The target was a class I SAM-dependent methyltransferase from Bacillaceae.

Target sequence: MIFIHYALDQSNKFSLENLKYKVGSLFNLDFLHNEEFDGVCLSNVIHLFLKEERKQLIEIMTSLLKPGGILALSCISFYDTANYGQGGEIEPNTFMKHKNKLLHFYSEEELHDILSEDYQIIQKKLHTQTELDPSGKKETLKLWFVAAKKKIKRID

Starting minibinder sequence: MEIIIITLKENNDDDDSRLYLVKLRGDGFKIIFIQIMDDDSSEEEAFKRAKEQYDIIKKLLKQ

Predicted starting complex, target first:
């Protein structure tokens, strides 16, 4: 279903005019251009990966973003005590909650560490978000919401 | 506007999440939204979620 290309043109029945389908990997976005965007928003994605993949993902998002642009991300917080520690721990603060589902819980220190080289954090807050799982059951998440400005390496 | 769907890596053989890439343009800004949604989610839901965040990020860009 993901690789049905002509479905993009038929989405007009659903009021979406510019819908396009592509088959690919989050770690191979060759169809996007370097520094194409003023803003990149990564919502509830990064905490699903192992440490090395999370590092790669930040590098990819950074490459897509213009200098001075905004990276906005949300991820599960270490303060999500209701969800923390469920399943087998694969890496520090990273658990295999269900078959094939990793969850990494970010501390405030780790958020700073992953962003400090290329970004200046301009907003950071902890928020509780309610979602529905596939069965319609409510789940709550404690999420970091972070907005960070990509550094301009040579301003003058 | 473009919505791009990317399947997550094959390590999720039995639990397919959808990754939506939504490109929005306005007021001279181009913003891409990358968000995980359930595989029964709709493209309209992905668009609505991105649109809600668009105004927030746009304000940050204007500062």
């Amino acid at each position: 279903m993901i690789f049905i290309h002509y479905a993009l043109d038929q989405s007009n029945k659903f009021s979406l005019e510019n819908l396009k389908y592509k088959v690919g990997s989050l770690f191979n976005l060759d169809f996007l251009h370097n520094e194409e965007f003023d803003g990149v928003c990564l919502s509830n994605v990064i905490h699903l990966f192992l440490k090395e993949e999370r590092k790669q993902l930040i590098e990819i998002m950074t490459s897509l973003l213009k200098p001075g642009g905004i990276l906005a991300l949300s991820c599960i917080s270490f303060y999500d005590t209701a969800n923390y520690g469920q399943g087998g721990e694969i890496e520090p603060n990273t658990f295999m909650k269900h078959k094939n589902k990793l969850l990494h819980f970010y501390s405030e220190e780790e958020l700073h560490d992953i962003l400090s080289e290329d970004y200046q954090i301009i907003q950071k807050k902890l928020h509780t978000q309610t979602e529905l799982d596939p069965s319609g059951k409510k789940e709550t998440l404690k999420l970091w919401f972070v907005a960070a400005k990509k550094k301009i390496k040579r301003i003058d | 506007m473009e919505i791009i769907i990317i399947t997550l890596k094959e390590n999720n053989d039995d639990d397919d999440s959808r990754l939506y890439l939504v490109k929005l343009r306005g007021d001279g800004f181009k913003i891409i939204f990358i968000q995980i949604m359930d595989d029964d989610s709709s493209e309209e839901e992905a668009f609505k979620r991105a649109k809600e965040q668009y105004d927030i990020i746009k304000k940050l860009l204007k500062q």

All structures and binding effects described here were predicted by computation rather than measured in the laboratory.

The first mutant was L19R/F29H/I32F. Binder Leu19 had rested on target Leu26, Phe29 on target Asp38, and Ile32 on target Leu32, Phe37 and Val40. Predicted binding was much weaker. The binder shifted, Phe32 reached additional hydrophobic residues, and Arg19 lost target Leu26, while His29 stayed on target Asp38. A bulky ring at 32 or a charge at 19 may have disturbed the fit.

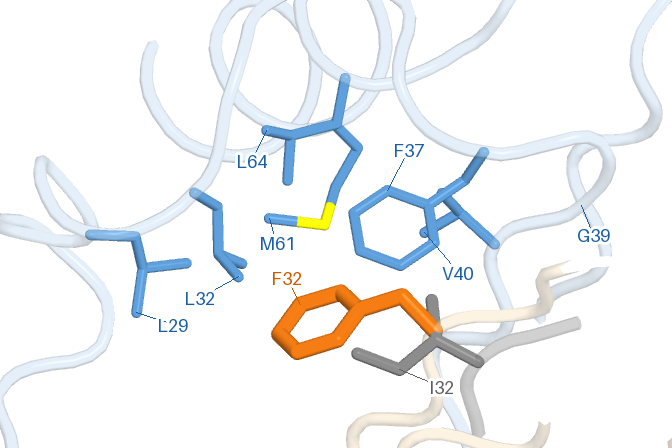
I32F near target Leu32, Phe37, Val40 and Met61, with the old side chain gray, the new one orange and target residues blue. Dashes in these pictures mark polar contacts in a single prediction; the description keeps to bonds found in a majority of the models.

E2Q/I4W altered the binder's first strand, where Glu2 had no lasting contact and Ile4 grazed target Lys20. Predicted binding was essentially unchanged. Gln2 met target Leu8 and Trp4 lay against target Tyr6 and Phe31. Binder Ile6 lost Phe31, so one contact may simply have displaced another.

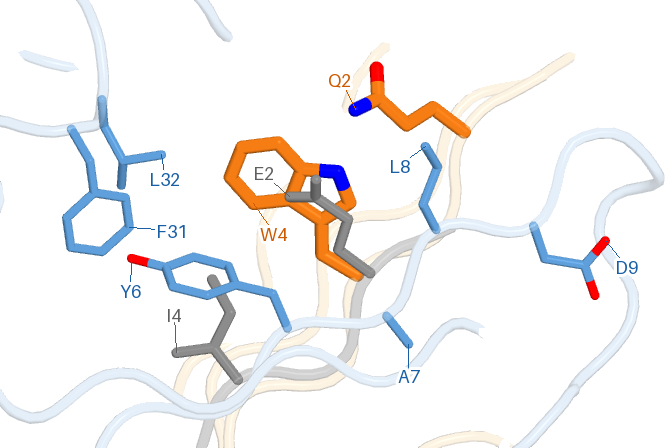
I4W and E2Q near target Tyr6, Leu8 and Phe31, with the old binder superposed on the new pose.

In T7W/N12L/D14W, the original Thr7 had brushed target Ile2, Asp14 had brushed target Lys99 and Asn100, and Asn12 had no steady partner. The mutant was expected to bind about as well as the baseline. Trp7 formed backbone hydrogen bonds with target Lys22 and Gly24, Leu12 met target Phe49, and Trp14 met target Leu48 and Lys101. These added contacts did not explain the lack of improvement.

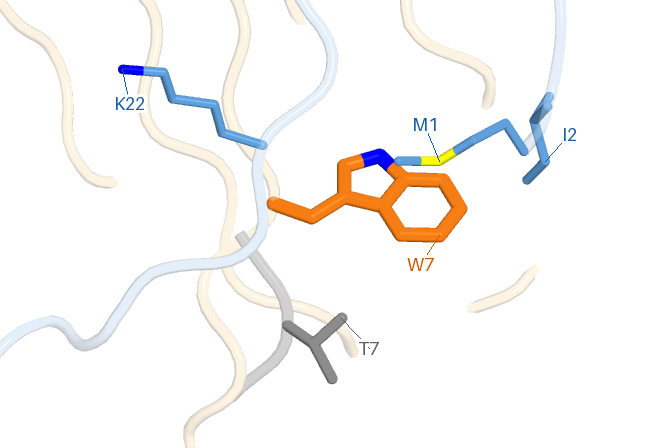
T7W near target Met1, Ile2 and Lys22, with the old binder superposed on the new pose.

I32R/I57Y/Q63N replaced Ile32 in the binder's third strand, helical Ile57, which lay on target Cys41, Ile70 and Ala72, and Gln63, which skimmed target Lys149. Predicted binding was sharply reduced, and no reliable complex emerged. Burying a charge at 32 or fitting a large ring at 57 was probably costly, although neither was tested alone.

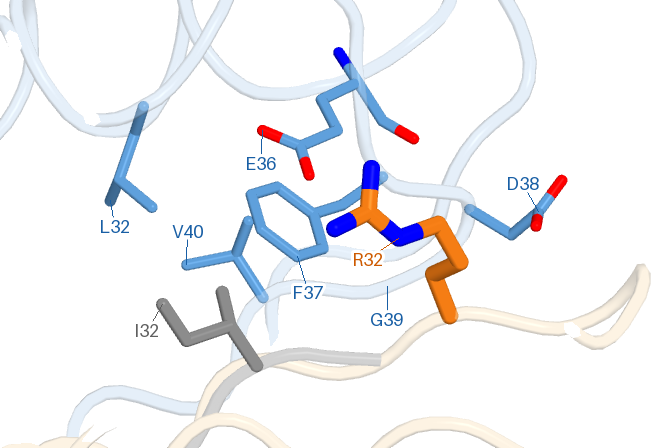
I32R near target Leu32, Phe37 and Val40, with the mutant superposed on the earlier pose.

I5V/R49Y changed first-strand Ile5, which only grazed target Lys20, and helical Arg49, which had no persistent contact. Predicted binding was improved, and this mutant became the baseline. Tyr49 settled against target Ser43, while binder Val5 and Ile3 formed backbone hydrogen bonds with target Lys20 and Asn18, respectively. Better strand pairing, the new aromatic contact or both could have been responsible.

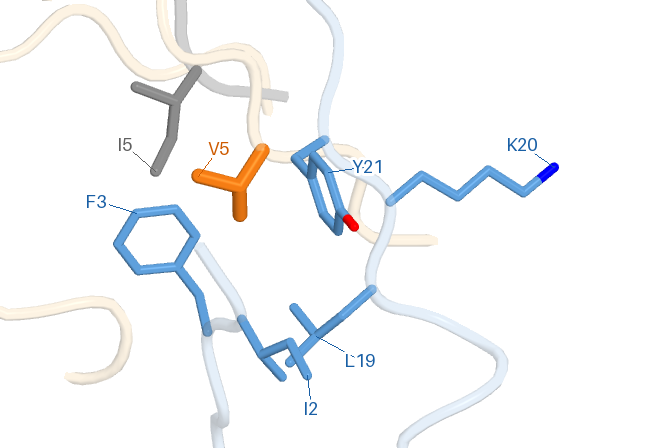
I5V near target Leu19, Lys20 and Tyr21.

I6M/I32L replaced binder Ile6, which touched target Phe31, and Ile32, which sat on target Leu32, Phe37 and Val40. Predicted binding stayed about level. Met6 moved to target Gly24, Ser25 and Leu29. Leu32 in the binder kept Phe37 and the backbone hydrogen bonds to target Gly39 and Cys41, suggesting that a similarly sized aliphatic residue could preserve the pairing.

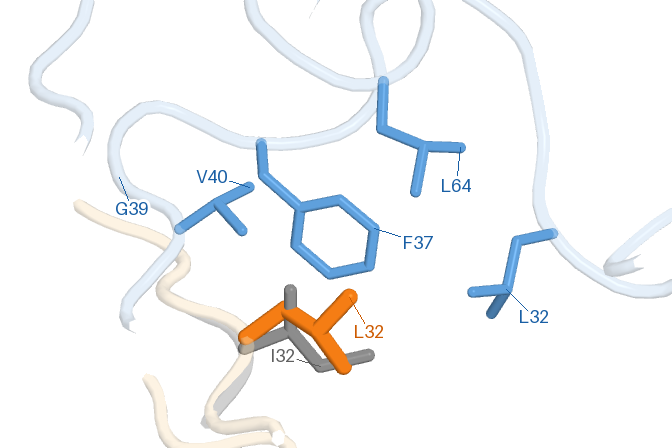
I32L near target Leu32, Phe37 and Val40.

Before I31A/E43R/L60M, binder Ile31 covered target Gly39, helical Leu60 leaned on target Ile70, and Glu43 had no steady contact. This mutant was expected to be a far weaker binder. The pose moved, Met60 traded Ile70 for target Ala147, and Arg43 only skimmed target Leu16 and Leu19. Ala31 still met Gly39, but its smaller side chain may have loosened the packing, as may the loss of Ile70.

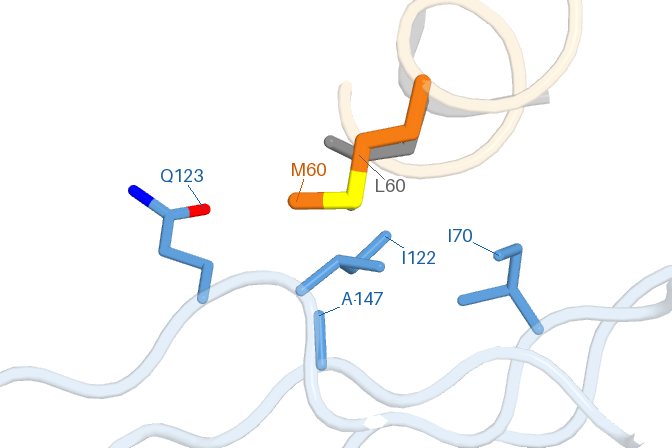
L60M near target Ile70, Ile122 and Ala147.

K23F/I57R removed the binder's Lys23, which formed a salt bridge with target Glu36 and touched Phe37, and Ile57, which covered target Cys41, Ile70 and Ala72. Predicted binding fell steeply. In a shifted pose, Phe23 lay on target Leu32 and Phe37 without the salt bridge, and Arg57 retained only Cys41. Together with the earlier tyrosine replacement, this suggested that the nonpolar patch under position 57 suited a compact hydrophobic residue.

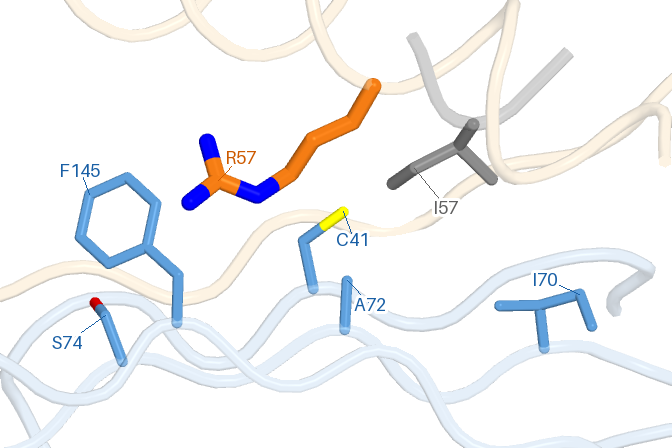
I57R near target Cys41, Ile70 and Ala72.

L8I/F29L involved binder Leu8, which had no stable partner, and Phe29, which lay on target Asp38. There was little change in predicted binding. Ile8 reached target Ile2 and Leu29 of the binder kept Asp38. The pose shifted and the first strand exchanged its bonds to target Asn18 and Lys20 for one to Ala7, possibly an even trade.

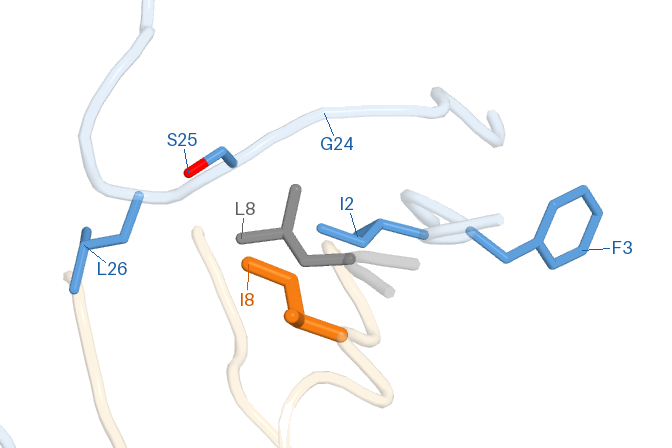
L8I near target Ile2, Phe3 and Leu26.

D15G/L19F/F29Q changed loop residue Asp15, which made no lasting contact, along with Leu19 on target Leu26 and Phe29 on target Asp38. Predicted binding was weaker. Gly15 remained free, Gln29 kept Asp38, and Phe19 spread across target Leu26, Val45, Leu48 and Phe49. Binder Ile36 lost target Val45 and its backbone bond to target Ser43, so the ring may have crowded the end of the paired strand.

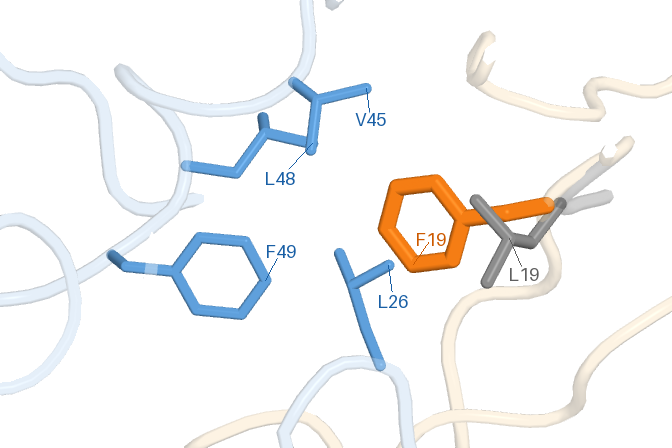
L19F near target Leu26, Val45, Leu48 and Phe49.

In I4E/F29Y/I36L, the outgoing Ile4 had brushed target Lys20, Phe29 had rested on target Asp38, and Ile36 had touched target Val45 and Leu48 while backbone-bonded to Ser43. The mutant was expected to be a stronger binder and was adopted as the baseline. The pose shifted, Leu36 kept Ser43 and met target Asn44, and binder Leu60 gained target Ile122. Tyr29 stayed on Asp38, and Glu4 lightly touched target His5 to Ala7. Improved seating was a plausible cause, but no replacement could be credited individually.

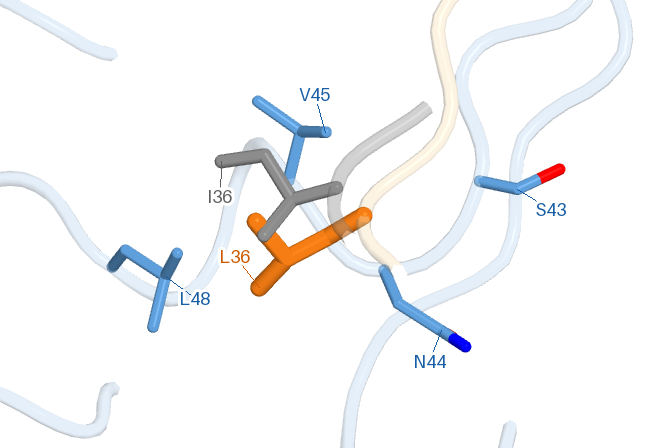
I36L near target Ser43, Asn44, Val45 and Leu48.

K9Y/E10P altered a binder loop in which Lys9 was backbone-bonded to target Ile2, and Glu10 touched target Met1 and hydrogen-bonded to the backbone of target Leu26. Predicted binding was much the same. Tyr9 merely grazed target Gly24 and Pro10 had no steady contact, implying that the lost interactions had contributed little.

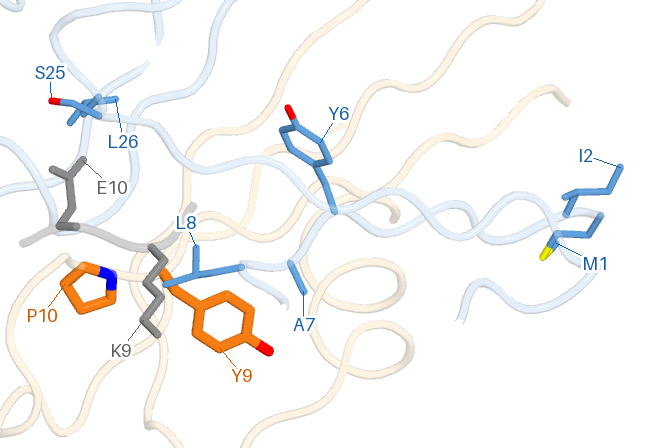
K9Y and E10P near target Met1, Ile2 and Leu26.

I3V/I6M/N12R replaced binder Ile3, then on target Leu8, Ile6, then on target Phe3 and His5, and the unengaged Asn12. Predicted binding was stronger, making this mutant the baseline. Met6 lay on target Phe31, Val3 skimmed target Ala7, and Arg12 made light contacts that included target Glu53. Binder Ile34 gained target Leu26, although Lys23 lost its salt bridge. Added hydrophobic packing may have helped, but I6M had brought no gain in an earlier combination.

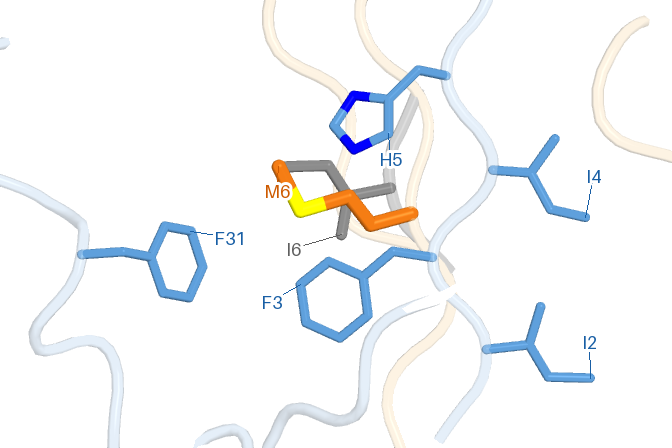
I6M near target Phe3, His5 and Phe31.

T7E/I32L changed binder Thr7, now without a steady partner, and Ile32, still on target Leu32, Phe37 and Val40. Predicted binding was effectively unchanged. The new leucine kept all three contacts and the strand pairing, consistent with a conservative replacement. Glu7 only brushed target Lys22 and Gly24, and binder Lys23 regained its salt bridge to target Glu36.

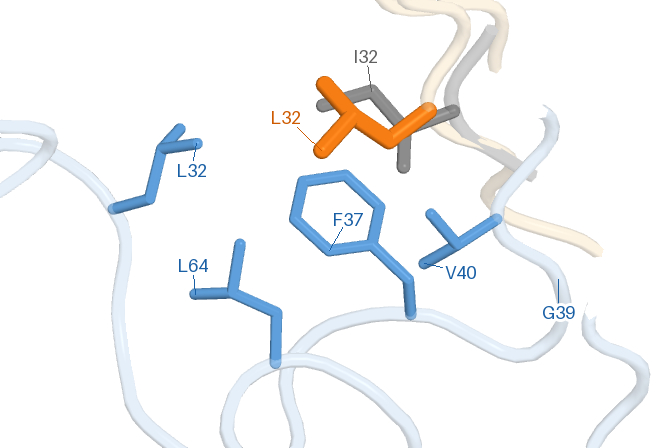
I32L near target Leu32, Phe37 and Val40.

For L8M/D14T/F33V, the baseline had Leu8 on target Gly24 and Leu26, Asp14 in a salt bridge with target Lys101, and Phe33 on target Cys41. The mutant was expected to bind comparably. Met8 touched target Gly24 and Ser25, Thr14 barely reached Lys101, and Val33 kept Cys41. Neither that salt bridge nor the ring seemed essential, though new contacts, including binder Tyr49 with target Ser43, may have compensated.

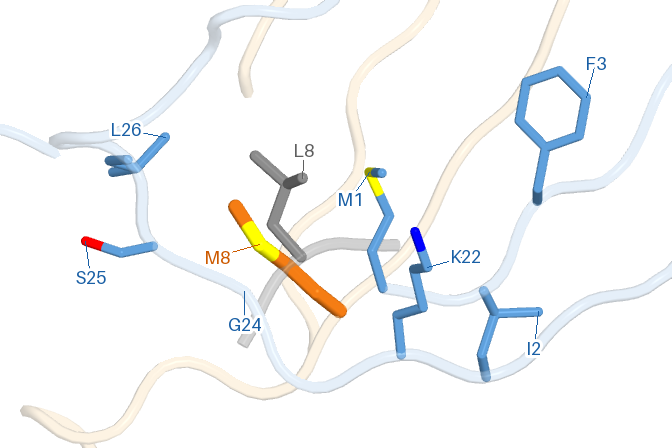
L8M near target Gly24, Ser25 and Leu26.

L8M/I32L/K62E replaced binder Leu8 on target Gly24 and Leu26, Ile32 on its hydrophobic patch, and the uninvolved helical Lys62. Predicted binding again held steady. Met8 met target Phe3, Ser25 and Leu26, and the new Leu32 kept its backbone bonds and all its partners except target Val40. Glu62 made no lasting contact, which probably explained why the charge reversal was tolerated.

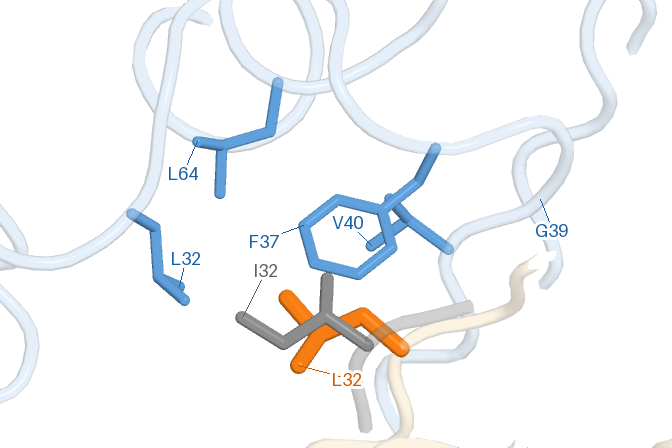
I32L near target Leu32, Phe37 and Val40.

The best design carried I3V/I4E/I5V/I6M/N12R/F29Y/I36L/R49Y. It had a confidently modelled interface and was expected to be a much stronger binder than the starting design.

Final sequence: MEVEVMTLKENRDDDDSRLYLVKLRGDGYKIIFIQLMDDDSSEEEAFKYAKEQYDIIKKLLKQ

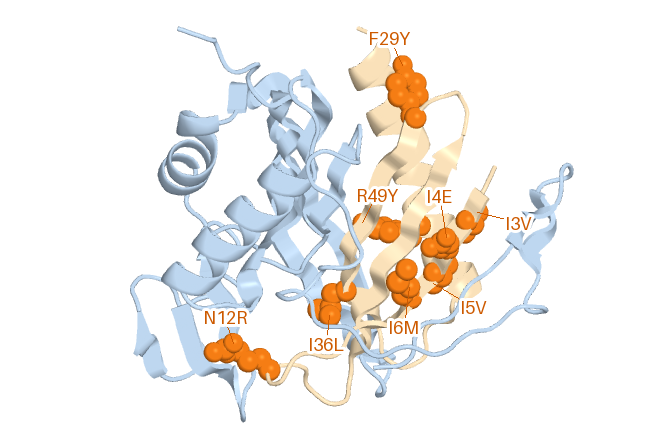
The whole final complex, with the target pale blue, the binder pale orange and side chains differing from the start as orange spheres.

Overall, the predictions favored a binder strand that paired through positions 30, 32, 34 and 36 with target Asp38 to Ser43. Binder position 32 suited isoleucine or leucine against target Leu32, Phe37 and Val40, with Ile34 covering target Leu26, Leu42 and Met61 and leucine accepted at 36. On the binder helix, aliphatic Ile57, Leu60 and Leu61 covered the surface around target Ile70. The favored design also placed binder Leu19 on target Leu26, Met6 and Leu21 on target Phe31, Tyr29 on target Asp38, and Lys30 in a salt bridge with target Glu36. The binder's first strand and following loop tolerated varied side chains, and extra contacts there often brought no predicted gain.

The predictions disfavored mutants with arginine or an aromatic ring at binder positions 19, 32 or 57, histidine or glutamine at 29, or alanine at 31 together with methionine at 60. Each of these came with other replacements, so their individual costs remained inferences.